The target was chorismate mutase from Methanobacteriaceae.

Target sequence: MEHQSLNKERFKDLENSKKILEDSRREIDQIDSELIDLIQKRTSLAKDIVMAKIALDMDIYDESREKLIYEKIIKIANDKDLNENIRNSIIEIVNILTSLSKSEQKKIIDKNL

Starting antibody Fv, numbered sequentially along each chain: VH: QVQLQQSGPRLVRPSQTLSLTCAISGDSISSSISIWSWIRQSPSRGLEWLGRTSYQDGWDNEYAVSVKSRITVNPDTSRNQFTLQLNSVTPEDTALYYCARSNQGFFPGIFDYWGQGTLVTVSS VL: QSALTQPASVSGSPGQSITISCTGTSSDVRNFDSVTWYQQHPDKAPKVLLYYVDLRPSGVSSRFSGSKSGNTASLTISGLQAEDQADYHCSSRASNDIWVFGGGTKLTVL

This is the structural model for those sequences.
Amino acid sequence: MEHQSLNKERFKDLENSKKILEDSRREIDQIDSELIDLIQKRTSLAKDIVMAKIALDMDIYDESREKLIYEKIIKIANDKDLNENIRNSIIEIVNILTSLSKSEQKKIIDKNL
Amino acid sequence: QVQLQQSGPRLVRPSQTLSLTCAISGDSISSSISIWSWIRQSPSRGLEWLGRTSYQDGWDNEYAVSVKSRITVNPDTSRNQFTLQLNSVTPEDTALYYCARSNQGFFPGIFDYWGQGTLVTVSS
Amino acid sequence: QSALTQPASVSGSPGQSITISCTGTSSDVRNFDSVTWYQQHPDKAPKVLLYYVDLRPSGVSSRFSGSKSGNTASLTISGLQAEDQADYHCSSRASNDIWVFGGGTKLTVL
Repeated sequence: MEHQSLNKERFKDLENSKKILEDSRREIDQIDSELIDLIQKRTSLAKDIVMAKIALDMDIYDESREKLIYEKIIKIANDKDLNENIRNSIIEIVNILTSLSKSEQKKIIDKNL
Repeated sequence: QVQLQQSGPRLVRPSQTLSLTCAISGDSISSSISIWSWIRQSPSRGLEWLGRTSYQDGWDNEYAVSVKSRITVNPDTSRNQFTLQLNSVTPEDTALYYCARSNQGFFPGIFDYWGQGTLVTVSS
Repeated sequence: QSALTQPASVSGSPGQSITISCTGTSSDVRNFDSVTWYQQHPDKAPKVLLYYVDLRPSGVSSRFSGSKSGNTASLTISGLQAEDQADYHCSSRASNDIWVFGGGTKLTVL
């Protein structure tokens, strides 16, 4: 009984570990899908942003806005007690998204010249 | 981890072309967030940004007005490097030349990695 | 000549505070929200000291601070130390994708 129970308990631990792994991977797949949707939505705003900037006689480069975004990210990271590695990774991700938005704005300007 | 390694001749005769190369490790020349610049330094002018190349759905270049008629910056993706060509040099082009990286997203005017520098003398 | 004007030299004694100014002198220089400060020791490339006027990279001492007022940015070094003896450069975006540097300031620690 005890030896059989211990072996079944160890087998149950392995089976539970496989389930945790599978469930975690499924959740990551869902998260990745949501991330892609949000990135697409954020990038699609480039048209509205550039048309507004033209109407306001603004440059594509908006250093005040970029500093504000950076400071907001730091505040959010601090409010969530994120460690330095995660904070730095988020800054790099938003940096890529900002560069993508500027590139899309430039394309829209060039197309309508 | 990013390193910029410069090479090229240190002596160039007046009226000839100055040509320098910057080899990149730890990053890609075609990174969508990196800008690759040439900057020079002389006692009389201090630091002077010359020009840059960057990749965002194609290569895009920009040059300082003072050298725009004489300068070319060329990326080379197969060797992960970029070059400076400055035509029709004069002794006023004698300077310490740097390549440097900056960021296309945030911080576009922040040169965070620099090459070791190449002192180029323009003299007969 | 330079779109950004810095004093040519500044000096101070150990333990003092000193300030180096950087003033935009051209109508093409945008506001100073993107001013970067570089420290350069002899025979070395410049190193980022401050960016976006007052933000400090990891590993840069809190003795270095920045501010701006109008078209003038300032770098302040408190508790001056011998290793602070170096050249200091400011930079900013002039227009579109064009960058400019100040003429540089030589700091002498007495």

No experiment stands behind these structures or binding outcomes; all are computed predictions.

## Variant 1

The short version for heavy-chain I33V, D57Y and F106L was no predicted change in binding, so the starting design remained the parent sequence.

Heavy-chain Val33 kept the isoleucine's packing against target Ile96. In CDR-H2, Tyr57 gave up the aspartate's salt bridge to target Lys107, but lay against target Ser103, Glu104 and Lys107 and hydrogen-bonded to the glutamate. In CDR-H3, Leu106 kept target Ile69 and Asn95 while trading Val94 for Glu66 and Thr98. Light-chain Arg30 lost its salt bridge to target Asp59. Gains and losses may have cancelled.

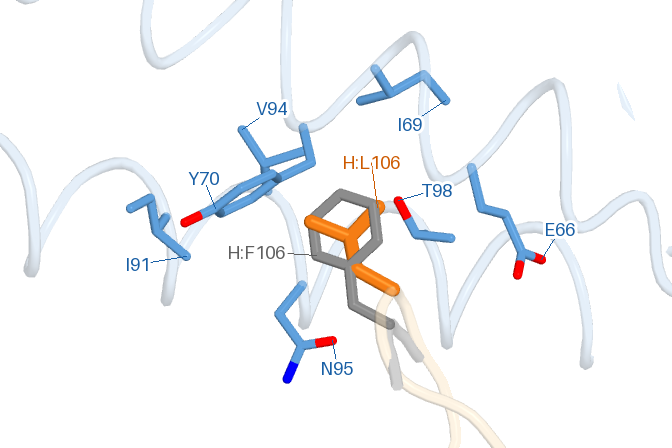
Heavy-chain F106L, with the old side chain in gray, the new one in orange and target residues including Glu66, Ile69 and Asn95 in blue. Each close-up shows one of several predicted models, with close polar atoms joined by dashes; only those that persist from model to model count as bonds in the text.

## Variant 2

With heavy-chain D57W and light-chain Y52R and R93F, predicted association was strongly disfavored relative to the parent sequence.

The variant could not be placed reliably, leaving only the old contacts as a guide. Heavy-chain Asp57 had paired with target Lys107, and light-chain Arg93 with target Asp59 and Glu63. Aromatic replacements cannot form those salt bridges. Light-chain Tyr52 had rested against target Lys67, where an arginine might be repelled.

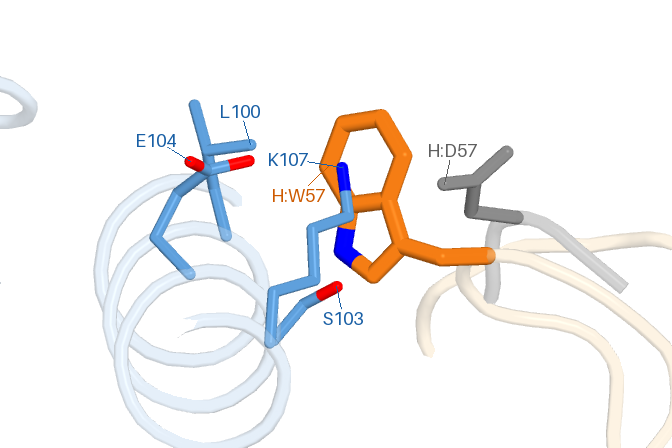
Heavy-chain D57W, overlaid on the parent pose, near target Ser103, Glu104 and Lys107.

## Variant 3

Next to the parent sequence, the variant with heavy-chain N103H and P108K and light-chain R93N was predicted to bind worse.

Its binding geometry was uncertain. In the parent, heavy-chain Asn103 hydrogen-bonded to target Asn95, and heavy-chain Pro108 only grazed target Glu66. A short, neutral asparagine at light-chain position 93 would forfeit the salt bridges to target Asp59 and Glu63, a plausible cost that could not be separated from the other mutations.

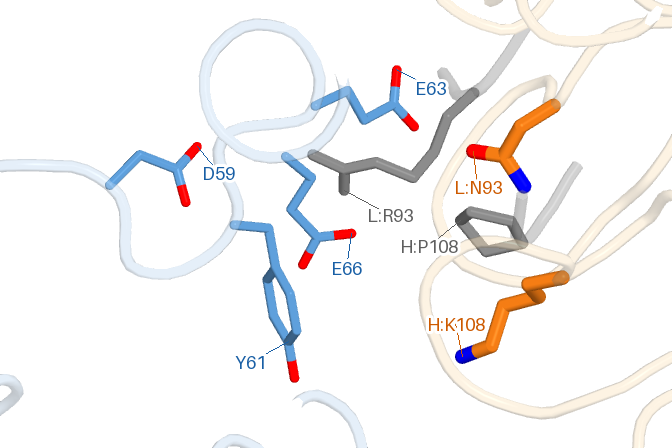
Light-chain R93N and heavy-chain P108K with target Asp59, Tyr61, Glu63 and Glu66.

## Variant 4

Computed binding strength with heavy-chain G105A and light-chain S34V and R93A was lower than for the parent sequence.

No dependable complex emerged. The backbone of heavy-chain Gly105 had hydrogen-bonded to target Lys102, and even an added methyl group might disturb so close an approach. Light-chain Ser34 and Arg93 had both contacted target Glu63, and their nonpolar replacements probably suited that carboxylate poorly.

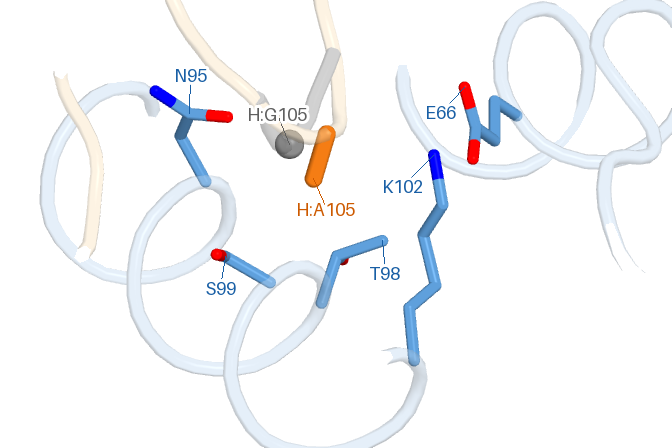
Heavy-chain G105A near target Asn95, Thr98, Ser99 and Lys102.

## Variant 5

Carrying heavy-chain G105K and F106Y and light-chain D33T, the binder was expected to attach far less firmly than the parent sequence.

The new contacts could not be established. Lysine at heavy-chain position 105 would bring bulk and positive charge near target Lys102. Heavy-chain Phe106 had sat against target Ile69 and Val94, nonpolar neighbors that might not welcome a tyrosine hydroxyl. The hydrogen bond from light-chain Asp33 to target Ser64 may also have suffered.

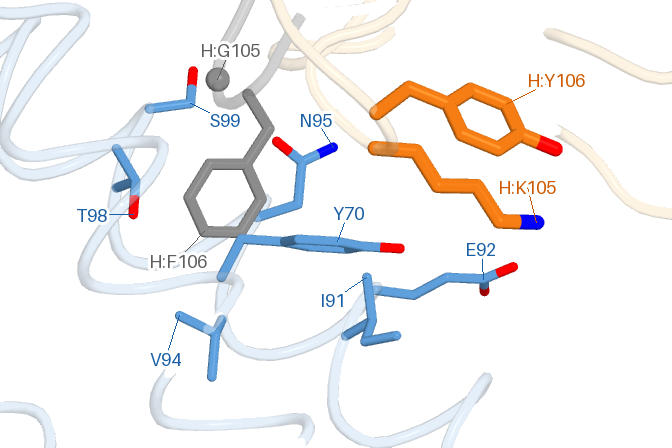
Heavy-chain F106Y and G105K, overlaid on the parent pose, near target Ile91, Val94, Asn95 and Thr98.

## Variant 6

The short version for heavy-chain F106L and P108S with light-chain S34G was much better predicted binding. This variant became the parent sequence.

Where heavy-chain Pro108 had only brushed target Glu66, Ser108 hydrogen-bonded to it through both backbone and side chain, and packed against target Tyr61. Serine offers a backbone NH and a hydroxyl, donors that suit a carboxylate and that proline lacks. Heavy-chain Leu106 kept its backbone bond to target Asn95 and contacted target Glu66 and Ile69. Light-chain Gly34 largely withdrew from target Glu63.

Elsewhere, heavy-chain Phe107 reached target Ile91 and heavy-chain Gln56 bonded to target Ser103, although heavy-chain Arg52 approached the like charge of target Lys106. The serine's new bonds were an attractive explanation, but no mutation was tested alone.

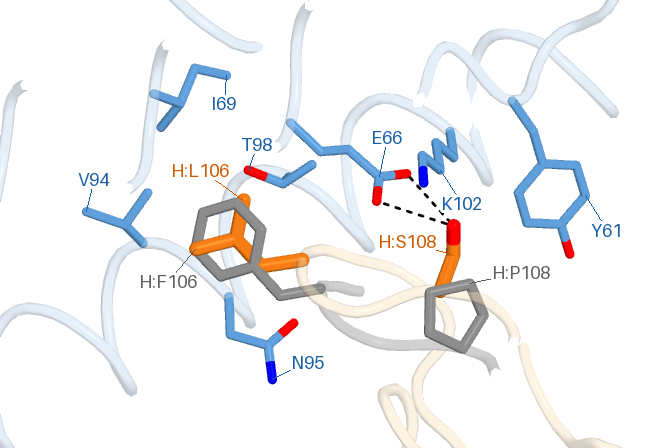
Heavy-chain F106L and P108S near target Tyr61, Glu66, Ile69 and Asn95.

## Variant 7

For the binder carrying heavy-chain S108K and light-chain D33S and Y52R, modelled association was much less favorable than for the parent sequence.

Its placement was unresolved. Lysine removed the heavy-chain Ser108 hydroxyl that bonded to target Glu66, and arginine replaced light-chain Tyr52, another partner of that glutamate. Light-chain Asp33 had lain against target Glu63 and Ser64. The result suggested that adding positive charge near this acidic patch was no substitute for fit.

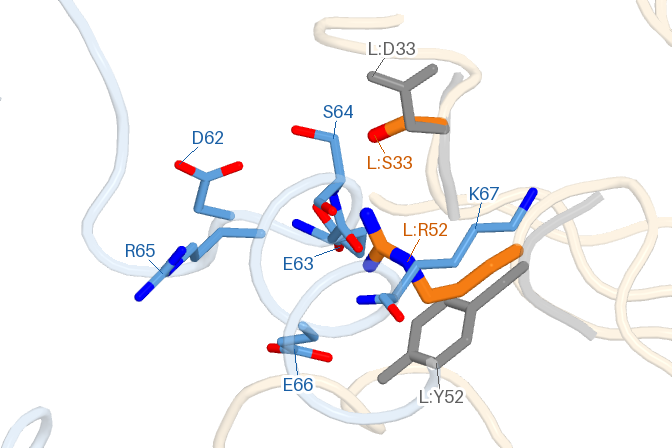
Light-chain Y52R and D33S, overlaid on the parent pose, near target Glu63, Ser64, Glu66 and Lys67.

## Variant 8

Next to the parent sequence, the heavy-chain D57Y, G58K and Q104N variant was predicted to bind better, and all three mutations were carried forward.

Heavy-chain Tyr57 exchanged the salt bridge to target Lys107 for packing along target Lys106, Lys107 and Asp110, with a hydrogen bond to the aspartate. Lysine's long hydrocarbon stem makes a good surface for an aromatic ring. Heavy-chain Lys58 formed a salt bridge to target Asp110, where glycine had made no lasting contact.

Heavy-chain Asn104 kept the backbone bond to target Lys102 and added hydrogen bonds to target Tyr61 and Ser99, suggesting that the shorter amide was better positioned. Heavy-chain Arg52 was no longer close to target Lys106, while heavy-chain Gln56 lost bonds to target Ser99 and Ser103. Any of the mutations could have contributed.

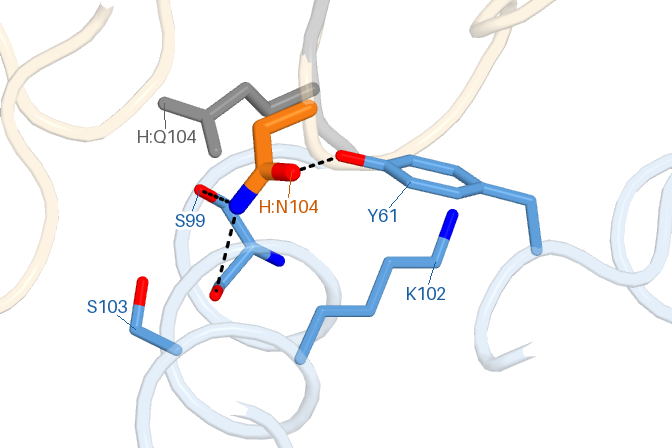
Heavy-chain Q104N with target Tyr61, Ser99, Lys102 and Ser103.

## Variant 9

Predicted binding strength with heavy-chain Y57M and G105N and light-chain R30L fell far below that of the parent sequence.

There was no trustworthy structure to inspect. Methionine lacks the ring and hydroxyl with which heavy-chain Tyr57 had engaged target Lys106, Lys107 and Asp110, and heavy-chain Asn105 may have crowded the loop beside target Lys102. Light-chain Arg30 had only skimmed target Asp59 in this parent.

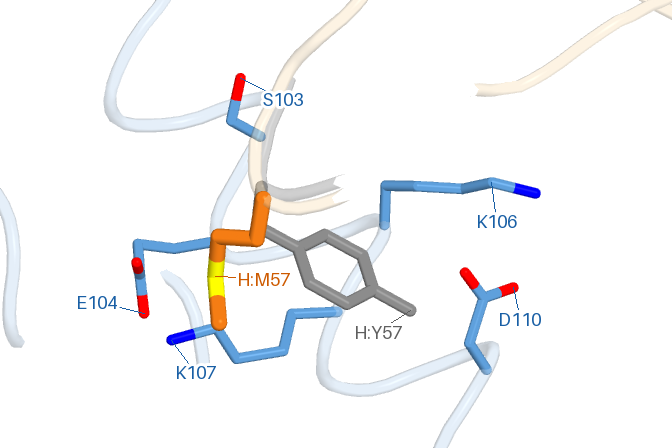
Heavy-chain Y57M, overlaid on the parent pose, near target Lys106, Lys107 and Asp110.

## Variant 10

Carrying heavy-chain Y57I and light-chain N31G and Y52N, the binder was predicted to hold the target much less firmly than the parent sequence.

How it docked remained unclear. Heavy-chain Ile57 could not reproduce the tyrosine's hydrogen bond to target Asp110, and light-chain Asn52 was probably too small to span target Glu63, Glu66 and Lys67. Light-chain Asn31 had no persistent contact, though glycine might have loosened its loop.

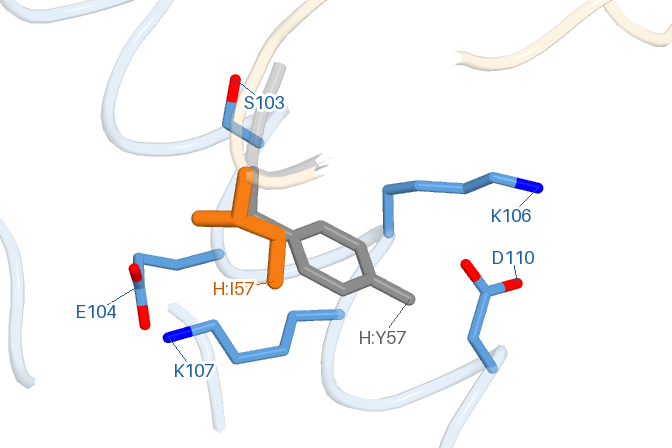
Heavy-chain Y57I, overlaid on the parent pose, near target Lys106, Lys107 and Asp110.

## Variant 11

In short, heavy-chain S32I with light-chain D33Y and Y52Q gave far worse predicted binding than the parent sequence.

The modelled arrangement was unreliable. Heavy-chain Ser32 had bonded to target Ser99 through its backbone, which isoleucine could in principle still do. Light-chain Tyr33 may have been too bulky beside target Ser64. Light-chain Gln52 could still form hydrogen bonds, but lacked the ring of the tyrosine that had covered target Glu63, Glu66 and Lys67.

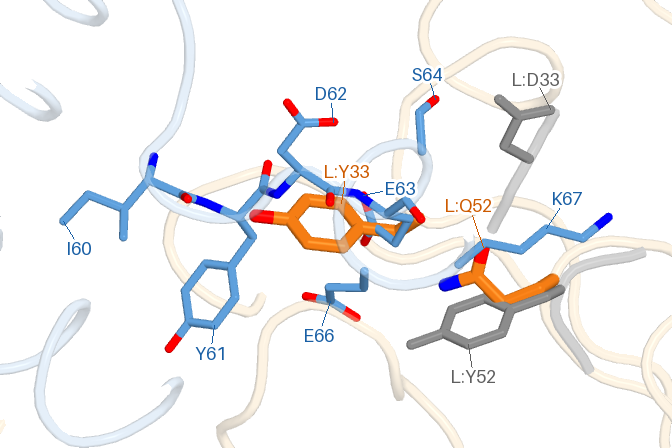
Light-chain Y52Q and D33Y, overlaid on the parent pose, near target Glu63, Ser64, Glu66 and Lys67.

## Variant 12

With heavy-chain G105E and S108G and light-chain S95G, computed association was heavily disfavored relative to the parent sequence.

No well-defined binding mode was found. A glutamate at heavy-chain position 105 might seem a natural partner for target Lys102, but the glycine's backbone contact may have left no room for it. Heavy-chain Gly108 lacked the hydroxyl that had engaged target Glu66. Light-chain Ser95 had made only marginal contact with target Asp59.

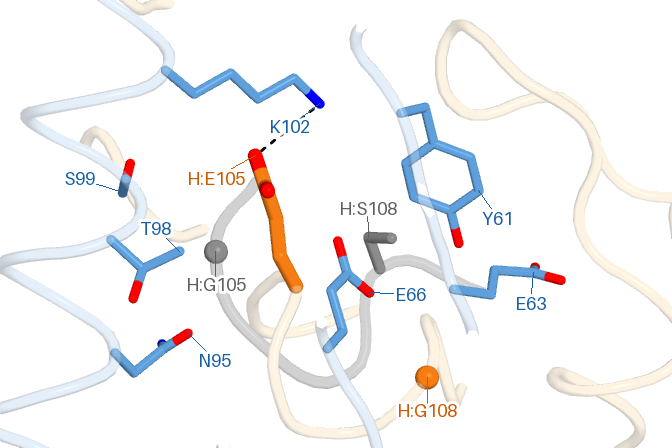
Heavy-chain G105E and S108G near target Tyr61, Glu66, Ser99 and Lys102.

## Variant 13

Beside the parent sequence, the variant with heavy-chain G105S and S108L and light-chain Y52D was predicted to bind far worse.

Its contacts were too uncertain to interpret. Heavy-chain Leu108 could offer target Glu66 no side-chain hydrogen bond, and light-chain Asp52 would put negative charge near target Glu63 and Glu66. Even serine may have been too large to replace heavy-chain Gly105, though the other mutations could account for the loss.

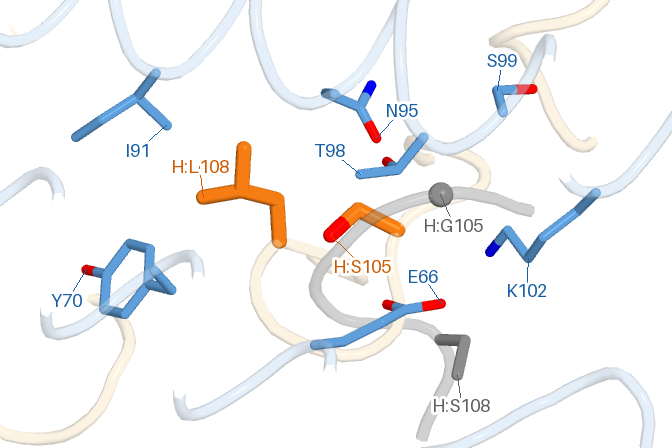
Heavy-chain G105S and S108L near target Glu66, Asn95, Thr98 and Lys102.

## Variant 14

Modelled binding strength with heavy-chain I33E and light-chain R30E and N31S was far lower than for the parent sequence.

Heavy-chain Glu33 still touched target Ile96 but lost target Ser99, and a charge against a hydrophobic side chain probably carried a desolvation cost. Light-chain Glu30 lost the arginine's faint contact with target Asp59, perhaps through repulsion, and light-chain position 31 stayed unengaged. Heavy-chain Ser108 also lost its backbone bond to target Glu66. Regained links from heavy-chain Asn103 to target Asn95 and from light-chain Arg93 to target Asp59 evidently did not compensate.

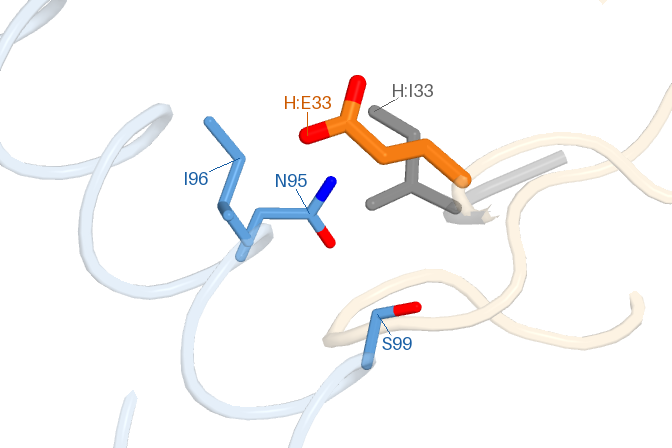
Heavy-chain I33E with target Asn95, Ile96 and Ser99.

## Variant 15

Carrying heavy-chain I33V and G109S and light-chain P57A, the binder was expected to attach more firmly, and it became the parent sequence.

Heavy-chain Val33 preserved the packing against target Ile96 and Ser99. Heavy-chain Ser109 hydrogen-bonded to target Glu63, where glycine had had no stable partner. Light-chain position 57 made no sustained contact before or after, while light-chain Asn96 gained a bond to the backbone of target Ile60 and packing against target Tyr61. The added hydroxyl offered the most direct explanation, though indirect effects of the other mutations remained possible.

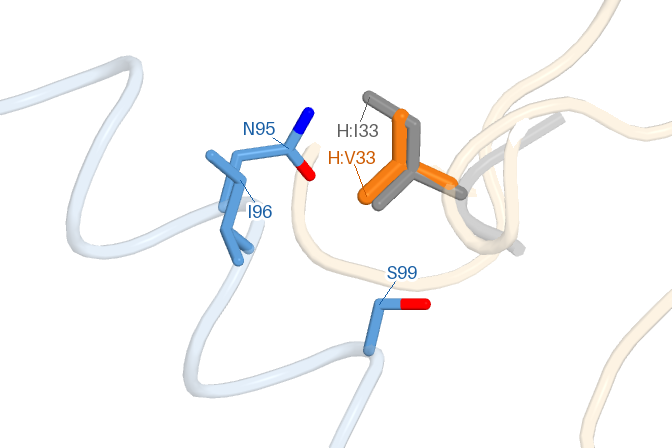
Heavy-chain I33V with target Asn95, Ile96 and Ser99.

## Variant 16

The short version for heavy-chain N104Q with light-chain Y52E and L55W was much worse predicted binding than the parent sequence.

Heavy-chain Gln104 kept its backbone bond to target Lys102 but lost the asparagine's hydrogen bonds to target Tyr61 and Ser99. Light-chain Glu52 gave up the tyrosine's packing and hydrogen bonds and sat near the like charge of target Glu63. Heavy-chain Asp60 lost its salt bridge to target Lys106, and heavy-chain Phe107 left target Ile91. These losses apparently outweighed light-chain Trp55 extending to target Glu71 and heavy-chain Lys58 regaining its salt bridge to target Asp110.

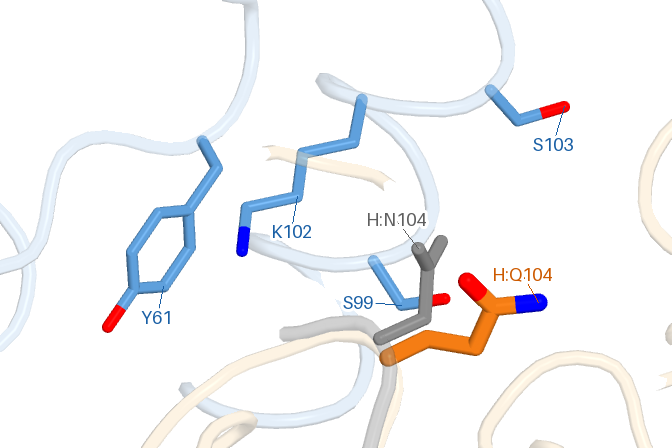
Heavy-chain N104Q with target Tyr61, Ser99, Lys102 and Ser103.

## What the predictions favored

Variant 15 was the best overall, with a confidently modelled interface and far better predicted binding than the start. It carried heavy-chain I33V, D57Y, G58K, Q104N, F106L, P108S and G109S, and light-chain S34G and P57A.

Final sequence: VH: QVQLQQSGPRLVRPSQTLSLTCAISGDSISSSVSIWSWIRQSPSRGLEWLGRTSYQYKWDNEYAVSVKSRITVNPDTSRNQFTLQLNSVTPEDTALYYCARSNNGLFSSIFDYWGQGTLVTVSS VL: QSALTQPASVSGSPGQSITISCTGTSSDVRNFDGVTWYQQHPDKAPKVLLYYVDLRASGVSSRFSGSKSGNTASLTISGLQAEDQADYHCSSRASNDIWVFGGGTKLTVL

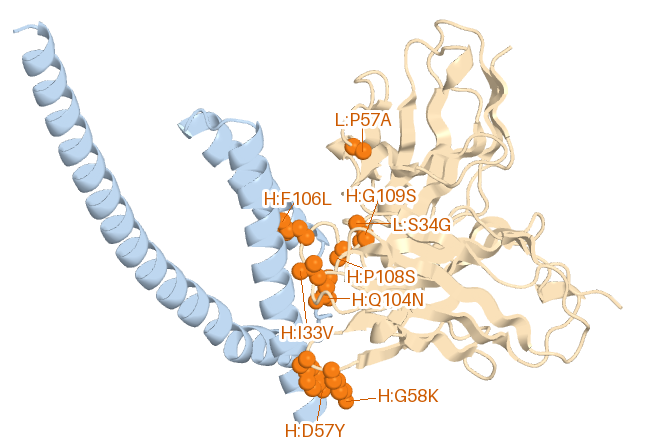
The final complex, with the target in pale blue, the binder in pale orange and side chains that differ from the start as orange spheres.

Because mutations always came in groups, preferences at single positions were inferences. In CDR-H3, the predictions favored short, neutral hydrogen-bonding side chains: Asn104 for target Tyr61 and Ser99, Ser108 for target Glu66, and Ser109 for target Glu63. In the same loop, Gly105 bonded to target Lys102 through its backbone, while hydrophobic Leu106 and Phe107 covered target Ile69, Tyr70, Ile91 and Val94.

Around that loop, they favored tyrosine at light-chain position 52, against target Glu63, Glu66 and Lys67, and at heavy-chain position 57, against target Lys106, Lys107 and Asp110. A branched hydrophobic residue suited heavy-chain position 33 beside target Ile96. Complementary charges completed the interface, with light-chain Arg30, Arg93 and Asp54 pairing with target Asp59, Glu63 and Lys67 respectively, and heavy-chain Asp60 with target Lys106.

The predictions argued against replacing heavy-chain Gly105 or Ser108, or light-chain Asp33, Tyr52 or Arg93, since every variant that did so fared worse. They also discouraged new acidic side chains facing target Asp59, Glu63 and Glu66, and any charge pressed against target Ile96.